A nanobody against a DUF1934 protein, side chain by side chain

A histidine sits in a short loop between two strands of our target, with a ring that can both donate and accept hydrogen bonds. The target is a DUF1934 domain-containing protein from Prevotellamassilia, and the binder is a nanobody, numbered sequentially along its chain. Every structure here was modeled, so each effect on binding is a prediction rather than a measurement.

The target sequence: MKKIKIESSLLTHTEHGEERIENQTEGHCEVGEHGVRLTFDELEENRHTVWVIADGLAECRRSGDVTSRFVFVPQRMLEAPYVIHGQTLPMQLYTHALSLKLSPKGGRCEIRYTLLQGGQAVADNHLELRFTFL

The starting nanobody: QVQLQESGGGLVQAGGSLRLSCAASGSSISNQIVGWYRQAPGKQREFVAISRGRVTNYAGSVKGRFTISRDNAKNTVYLQMNSLEPEDTAVYYCNVIVGGRSYWGQGTQVTVSA

The two are predicted to dock like this:
Amino acid sequence: MKKIKIESSLLTHTEHGEERIENQTEGHCEVGEHGVRLTFDELEENRHTVWVIADGLAECRRSGDVTSRFVFVPQRMLEAPYVIHGQTLPMQLYTHALSLKLSPKGGRCEIRYTLLQGGQAVADNHLELRFTFL
Amino acid sequence: QVQLQESGGGLVQAGGSLRLSCAASGSSISNQIVGWYRQAPGKQREFVAISRGRVTNYAGSVKGRFTISRDNAKNTVYLQMNSLEPEDTAVYYCNVIVGGRSYWGQGTQVTVSA
């Protein structure tokens, strides 16, 4: 388990316009036979995040004020529920593309996906995660 | 830091209407999950309404009577409450989720008299 710097950039498009959200924090990376596990906290956001990323599959679990589990499989629509103060908000996500590129110094993950609620698209997202071994 | 400020509460007779407002500052609400919750004396805070984009969900007890909406230009969330009943008496709280973190206002009192 190695200490890392994590940088994220989310470009989100909705009916209300476009927004870019960028974050930087520190966390830990475990390099496995088939991928990586990234773990980090964003204390200002009261959020704990675990990414498991492999070729063709990514999972993001978030906990804190909101609990969610997003599973990304290219060309698949999967359930992605949010739990907010005891209330489940049923969401789905459709993954257009997922890539993971690793190097001796860290890695980069890019995910393009659509969030849906009640079967209707509510956001088109482009997420980039970069992590660098410290 | 996200700050939320509710207004529009008050005393109303049963069958009446009120519109609550929640002005947000420190972050845009246009792409965020927003909601309303309420707490009656001696009870736990309970869900009333939640919204993201055009999709809404309501507690069964208020469905058809309450409407959540927003004005992104004013960065403000609304709760239109119609056909009010004494059981709707509570402190109403605005909630916004920003970056996975929940932010709450101080609440506004709604009192429905028979």
């Amino acid at each position: 388990m190695k200490k890392i710097k994590i940088e994220s950039s989310l470009l989100t498009h909705t009916e209300h316009g476009e927004e870019r959200i960028e974050n930087q924090t520190e966390g830990h990376c475990e390099v496995g036979e088939h991928g990586v596990r990234l773990t980090f906290d964003e204390l200002e956001e009261n959020r704990h995040t675990v990414w498991v990323i492999a070729d063709g599959l990514a999972e993001c679990r978030r906990s804190g004020d909101v609990t969610s589990r997003f599973v990304f499989v290219p060309q698949r629509m999967l359930e992605a529920p949010y739990v907010i103060h005891g209330q489940t908000l049923p969401m789905q996500l459709y993954t257009h593309a997922l890539s993971l590129k690793l190097s001796p110094k860290g890695g980069r993950c890019e995910i393009r996906y659509t969030l849906l609620q009640g079967g209707q698209a509510v956001a088109d997202n482009h997420l980039e995660l970069r992590f660098t071994f410290l | 830091q996200v700050q939320l400020q509710e207004s529009g509460g008050g005393l109303v007779q049963a069958g009446g209407s009120l519109r609550l407002s929640c002005a947000a500052s420190g972050s845009s609400i246009s792409n965020q999950i927003v909601g309303w919750y309420r707490q009656a004396p001696g009870k736990q805070r309970e869900f009333v309404a939640i919204s993201r984009g055009r999709v809404t969900n309501y507690a069964g007890s208020v469905k058809g009577r309450f409407t959540i909406s927003r004005d992104n230009a004013k960065n403000t969330v609304y709760l239109q409450m119609n056909s009010l009943e004494p059981e709707d008496t509570a402190v109403y709280y605005c909630n916004v989720i920003v970056g996975g973190r929940s932010y709450w206002g101080q609440g506004t009192q709604v009192t429905v008299s028979a």

Each variant was built on the best design so far, which we will call the reference, and compared with it. Substitutions always refer to the nanobody.

Variant 1. We began with Arg54His, in CDR2. The starting design had no reliable placement on the target, so Arg54 had no assignable partner. The substitution was predicted to impair binding. The placement stayed uncertain, leaving no contacts to explain why.

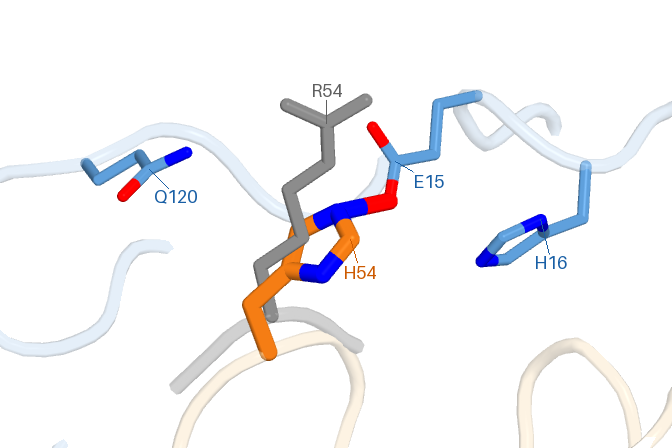
Arg54His near target Glu15, His16 and Gln120, with the old side chain gray, the new one orange and target residues blue. In every panel, a dashed line is a polar contact in that particular model; the text follows the consensus of the predictions, so the two can differ.

Variant 2. Next came Ser102Tyr, in CDR3, where the serine likewise had no known partner. The predicted consequence was worse binding. Even with the added ring, the model could not place the nanobody with confidence.

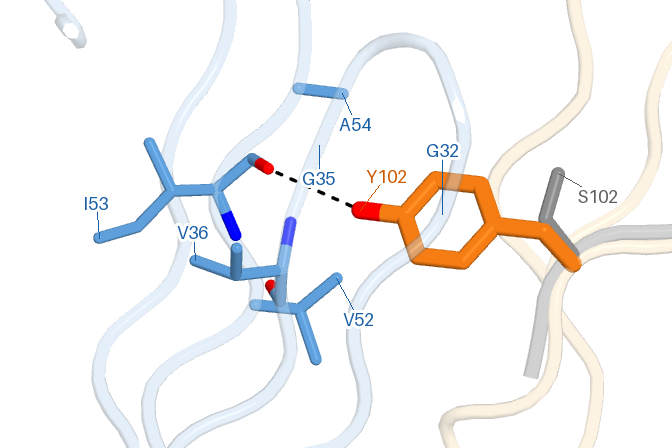
Ser102Tyr near target Val36, Val52 and Ile53, with the old binder laid onto the new pose.

Variant 3. Gly99Gln+Ser102Gly changed two CDR3 residues whose contacts were unknown. This variant's computed binding was weaker than that of the reference. Its position remained unresolved, and the starting design was kept.

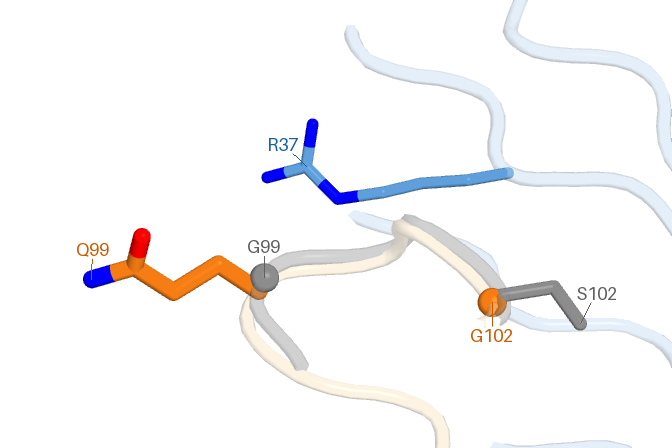
Gly99Gln+Ser102Gly near target Arg37, with the old binder laid onto the new pose.

Variant 4. Gly53Phe put a ring in CDR2, on a glycine with no established contacts. When it was introduced, predicted binding improved greatly. A credible complex emerged, with Phe53 against the target's Met91, Gln117 and Val122. The ring likely supplied a hydrophobic anchor that glycine could not, and this became the reference.

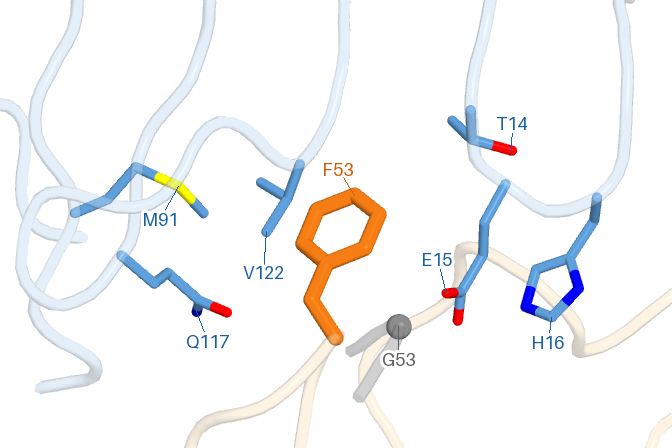
Gly53Phe with target Thr14, Glu15, His16, Met91, Gln117 and Val122.

Variant 5. Gly100Ser+Ser102Asp lay in CDR3. Gly100 only grazed the target around Arg47, while Ser102 rested on the target's Asp65, bonded to it through the backbone, and hydrogen-bonded to His85, our loop histidine. The pair impaired predicted binding. Ser100 gained a hydrogen bond to Arg47, but Asp102 lost the backbone bond and set one negative charge beside another. Repulsion from Asp65 is plausible, although neither substitution was tested alone.

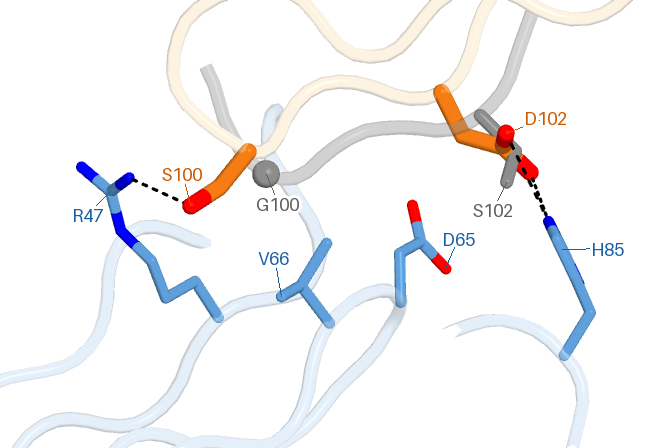
Gly100Ser+Ser102Asp with target Arg47, Asp65, Val66 and His85.

Variant 6. Arg52Phe replaced a CDR2 arginine that hydrogen-bonded to the target's Tyr82, touched Leu89 and made a backbone bond to Gln117. Modeled binding improved. Phe52 kept the backbone bond and packed against Tyr82, Leu89 and Met91, a largely nonpolar patch that presumably suited a ring better than a charge. Next door, Phe53 traded the target's Met91 and Gln117 for Ala123. Phe52 was carried forward.

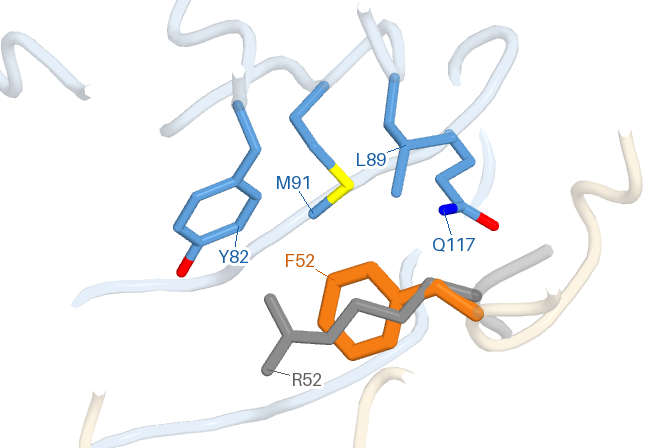
Arg52Phe with target Tyr82, Leu89, Met91 and Gln117.

Variant 7. Ile97Phe enlarged a CDR3 residue that lay against the target's Val66 and Ile84. Predicted binding was far weaker than that of the reference. The ring kept both partners and reached Asp65, but the nanobody's Ile50 lost the target's Ile84, and Phe53 lost Ala123. Perhaps the extra bulk disturbed the surrounding fit, though the contacts hardly account for so large a drop.

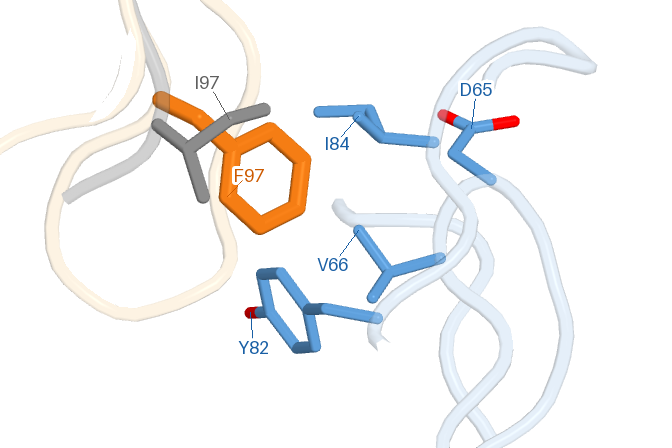
Ile97Phe with target Asp65, Val66, Tyr82 and Ile84.

Variant 8. Ile33Tyr altered a CDR1 residue nestled against the target's Ile84 and Leu89. With it in place, modeled binding weakened. Tyr33 touched the same pair, and the nanobody's Asn95 gained a hydrogen bond to His85. However, Ile50 left the target's Ile84, Phe53 left Thr14, and Arg54 lost its bond to Gln120. Here too, a ring may have been too large.

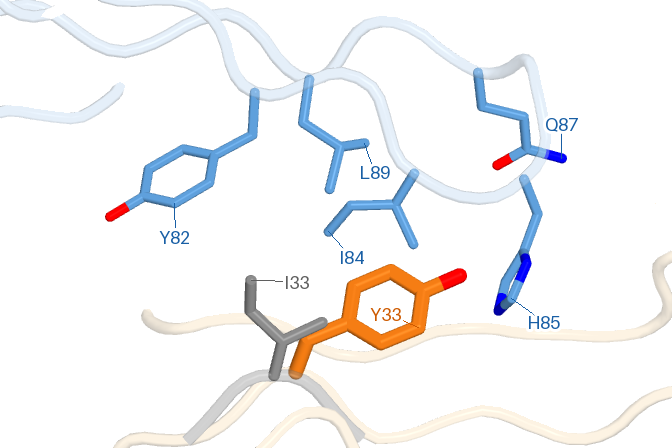
Ile33Tyr with target Tyr82, Ile84, His85, Gln87 and Leu89.

Variant 9. Val55Ile+Gly99Arg spanned two loops. In CDR2, Val55 touched the target's Gln117 and bonded to it through the backbone; in CDR3, Gly99 merely brushed Arg47 and Arg62. Together, the substitutions were predicted to improve binding. Ile55 held on to Gln117 and extended to Leu89 and Pro90. Arg99 took over a backbone bond to Arg47 from Gly100, while the nanobody's Arg101 no longer sat close to that like charge and bonded to the backbone of the target's Glu44. Fuller packing or eased repulsion could each have helped, and both substitutions entered the reference.

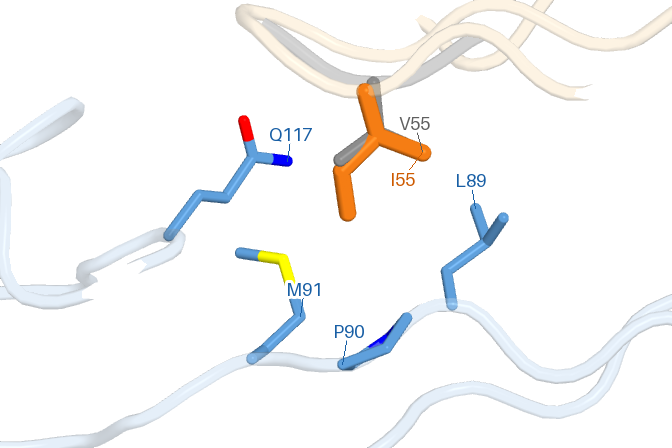
Val55Ile with target Leu89, Pro90, Met91 and Gln117.

Variant 10. Then came Phe53Leu+Tyr103Ile. Phe53 now bridged the target's Thr14 and Val122, whereas Tyr103, in CDR3, had no lasting contact. The computed result was worse binding. Leu53 retained only Val122, and Ile103 found no steady partner. Losing Thr14 may have mattered, but this pair could not separate the two effects.

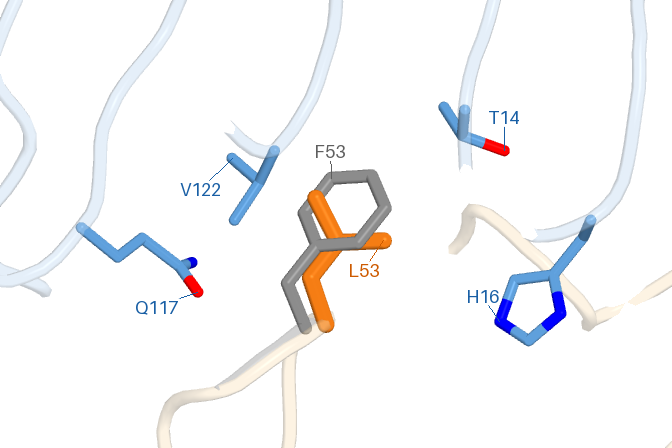
Phe53Leu with target Thr14, His16, Gln117 and Val122.

Variant 11. Phe53Ile changed that same bridge between Thr14 and Val122 on its own. Binding was predicted to be weaker than that of the reference. Ile53 also kept only Val122, while the nanobody's Ile33 lost the target's Tyr82 and Arg54 lost Val122. New contacts, including a salt bridge from Arg99 to the target's Glu19, did not compensate. Hydrophobicity alone seemed insufficient without the reach of a ring.

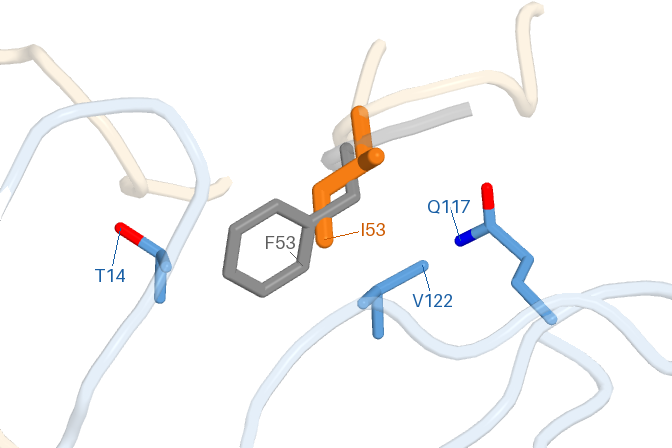
Phe53Ile with target Thr14, Gln117 and Val122.

Variant 12. Ser30Ile concerned a CDR1 serine resting on the target's His16. When it was introduced, predicted binding was essentially unchanged. Ile30 touched the same histidine and nothing more, suggesting that its extra carbons had little to cover. Ser30 stayed.

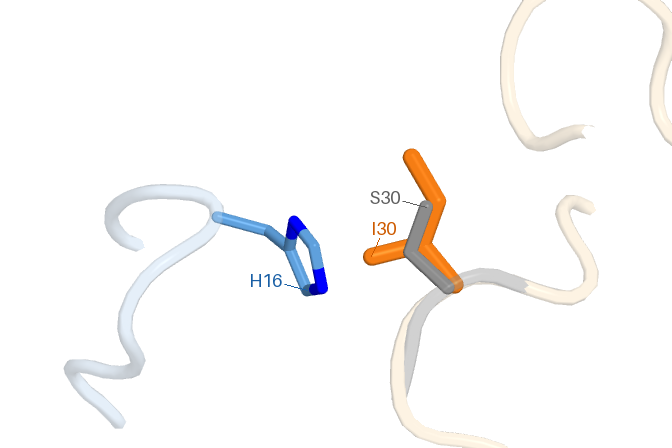
Ser30Ile with target His16.

Variant 13. Asn31His replaced the neighboring asparagine, which packed on the target's Thr14 and hydrogen-bonded to it. This was computed to impair binding. His31 preserved those interactions and added similar ones with Glu19, so the contacts did not explain the loss.

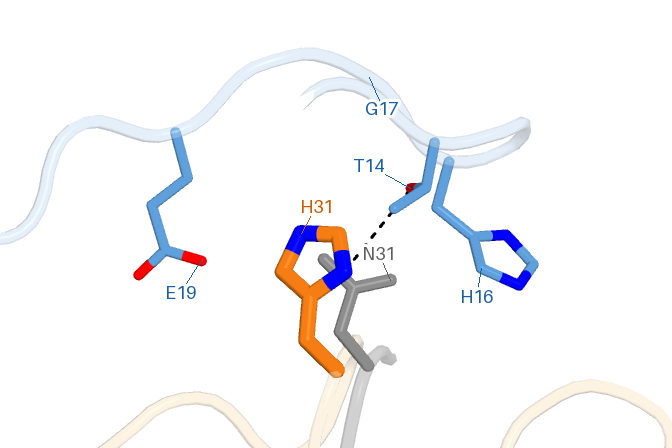
Asn31His with target Thr14, His16, Gly17 and Glu19.

Variant 14. Ile29Val shortened a CDR1 residue with no persistent target contact. Modeled binding held. Val29 was equally uninvolved, as one might expect of a conservative change off the interface, and Ile29 was retained.

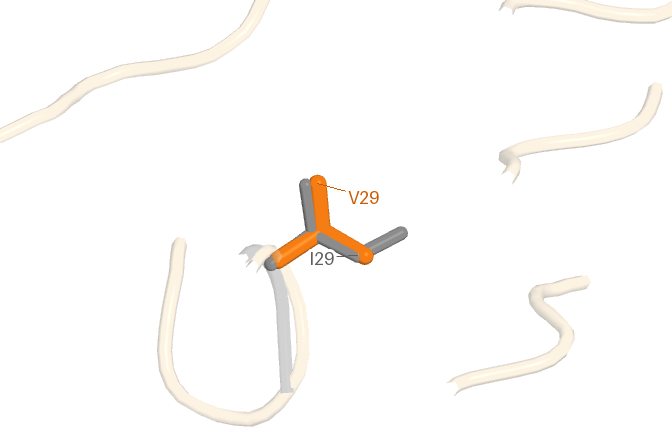
Ile29Val, with no target residue close enough to be drawn.

Variant 15. Phe53Tyr added a hydroxyl to the ring lying on the target's Thr14 and Val122. Computed binding was on par with that of the reference. Tyr53 kept both partners and also touched Gln117. Unlike leucine and isoleucine, it preserved the bridge, supporting the idea that the ring was what counted. The reference kept Phe53.

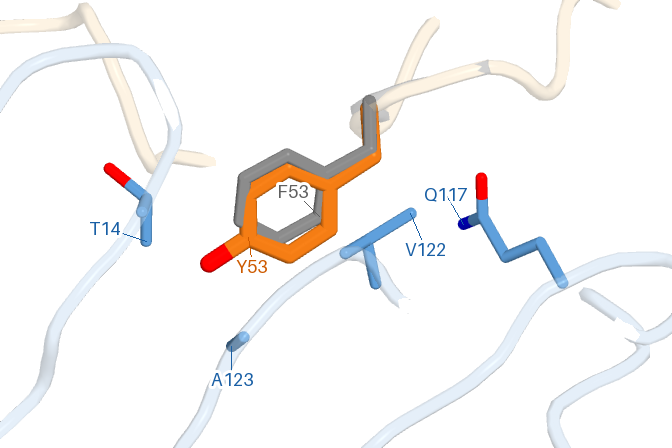
Phe53Tyr with target Thr14, Gln117, Val122 and Ala123.

Variant 16. Phe52Ala+Arg54Val shrank two CDR2 residues. Phe52 covered the target's Tyr82, Leu89 and Met91, Arg54 hydrogen-bonded to Gln120 and lay along it and Val122, and both made backbone bonds to Gln117. With the pair introduced, predicted binding weakened. Ala52 touched only Leu89, and Val54 only Gln117. The lost coverage was the likely cost, though its division between the two is unknown.

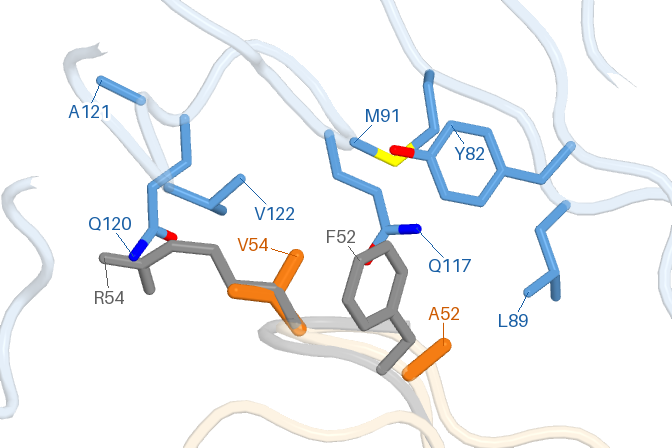
Phe52Ala+Arg54Val with target Tyr82, Leu89, Met91, Gln117, Gln120 and Val122.

Variant 17. Asn57Arg+Tyr103Arg added two positive charges. Asn57, in CDR2, skimmed the target's Thr88 and Leu89, and Tyr103 had no steady partner. The pair made essentially no difference to predicted binding. Arg57 hydrogen-bonded to the backbone of Thr88, while Arg103 stayed unengaged. A bond at the rim may gain little over bonding to water, and neither substitution was kept.

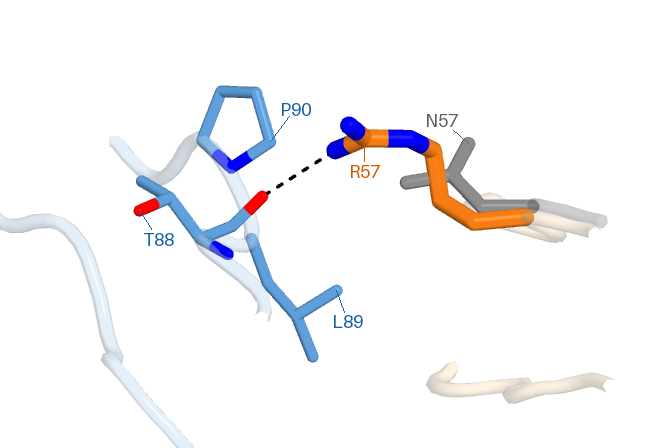
Asn57Arg with target Thr88, Leu89 and Pro90.

Variant 18. Phe52Arg put the original arginine back in place of the ring on the target's Tyr82, Leu89 and Met91. The predicted consequence was worse binding. Arg52 recovered its hydrogen bond to Tyr82 but did not touch Met91, and Ile55 lost its backbone bond to the target's Gln117. This mirrored variant 6, again suggesting that the patch preferred nonpolar packing.

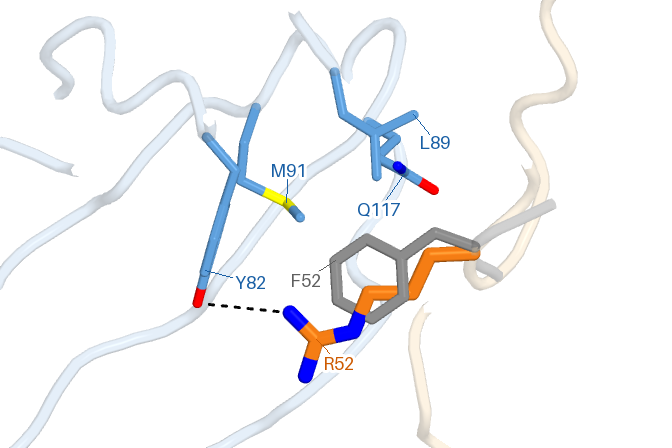
Phe52Arg with target Tyr82, Leu89, Met91 and Gln117.

The best design overall was therefore variant 9, carrying Arg52Phe+Gly53Phe+Val55Ile+Gly99Arg. Its interface was modeled with confidence, and its predicted binding was far better than that of the start.

Its sequence: QVQLQESGGGLVQAGGSLRLSCAASGSSISNQIVGWYRQAPGKQREFVAISFFRITNYAGSVKGRFTISRDNAKNTVYLQMNSLEPEDTAVYYCNVIVRGRSYWGQGTQVTVSA

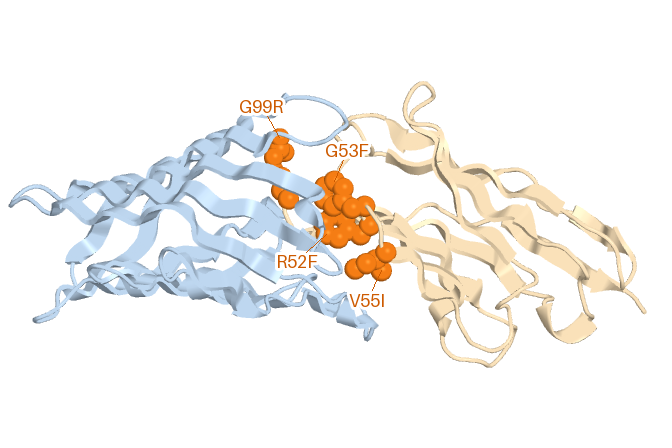
The whole final complex, with the target pale blue, the binder pale orange and side chains that differ from the start as orange spheres.

So what does this target want? The predictions favor a hydrophobic CDR2, with phenylalanine at 52 covering the target's Tyr82, Leu89 and Met91, and phenylalanine or tyrosine at 53 spanning Thr14 and Val122. Around those rings, they favor keeping backbone bonds from binder positions 52, 54 and 55 to the target's Gln117, with Arg54 reaching Gln120. Ile55 and Arg99 were favored as a pair.

They also favor compact isoleucines at binder positions 33 and 97, on either side of the target's Ile84, along with Asn31 by the target's Thr14 and a small, neutral Ser102 by Asp65 and His85. That histidine was further packed by the nanobody's framework residues Tyr37 and Trp104, which were never varied. Binder positions 29, 30 and 57 tolerated change without predicted gain, as did arginine at 103 alongside Arg57.

The predictions argue against rings at 33 or 97, aliphatic replacements at 53, arginine at 52, histidine at 31 and, more tentatively, an acid at 102. Above all, they favor side chains that fit their patch without unsettling their neighbors, since an added contact alone was no promise of stronger predicted binding.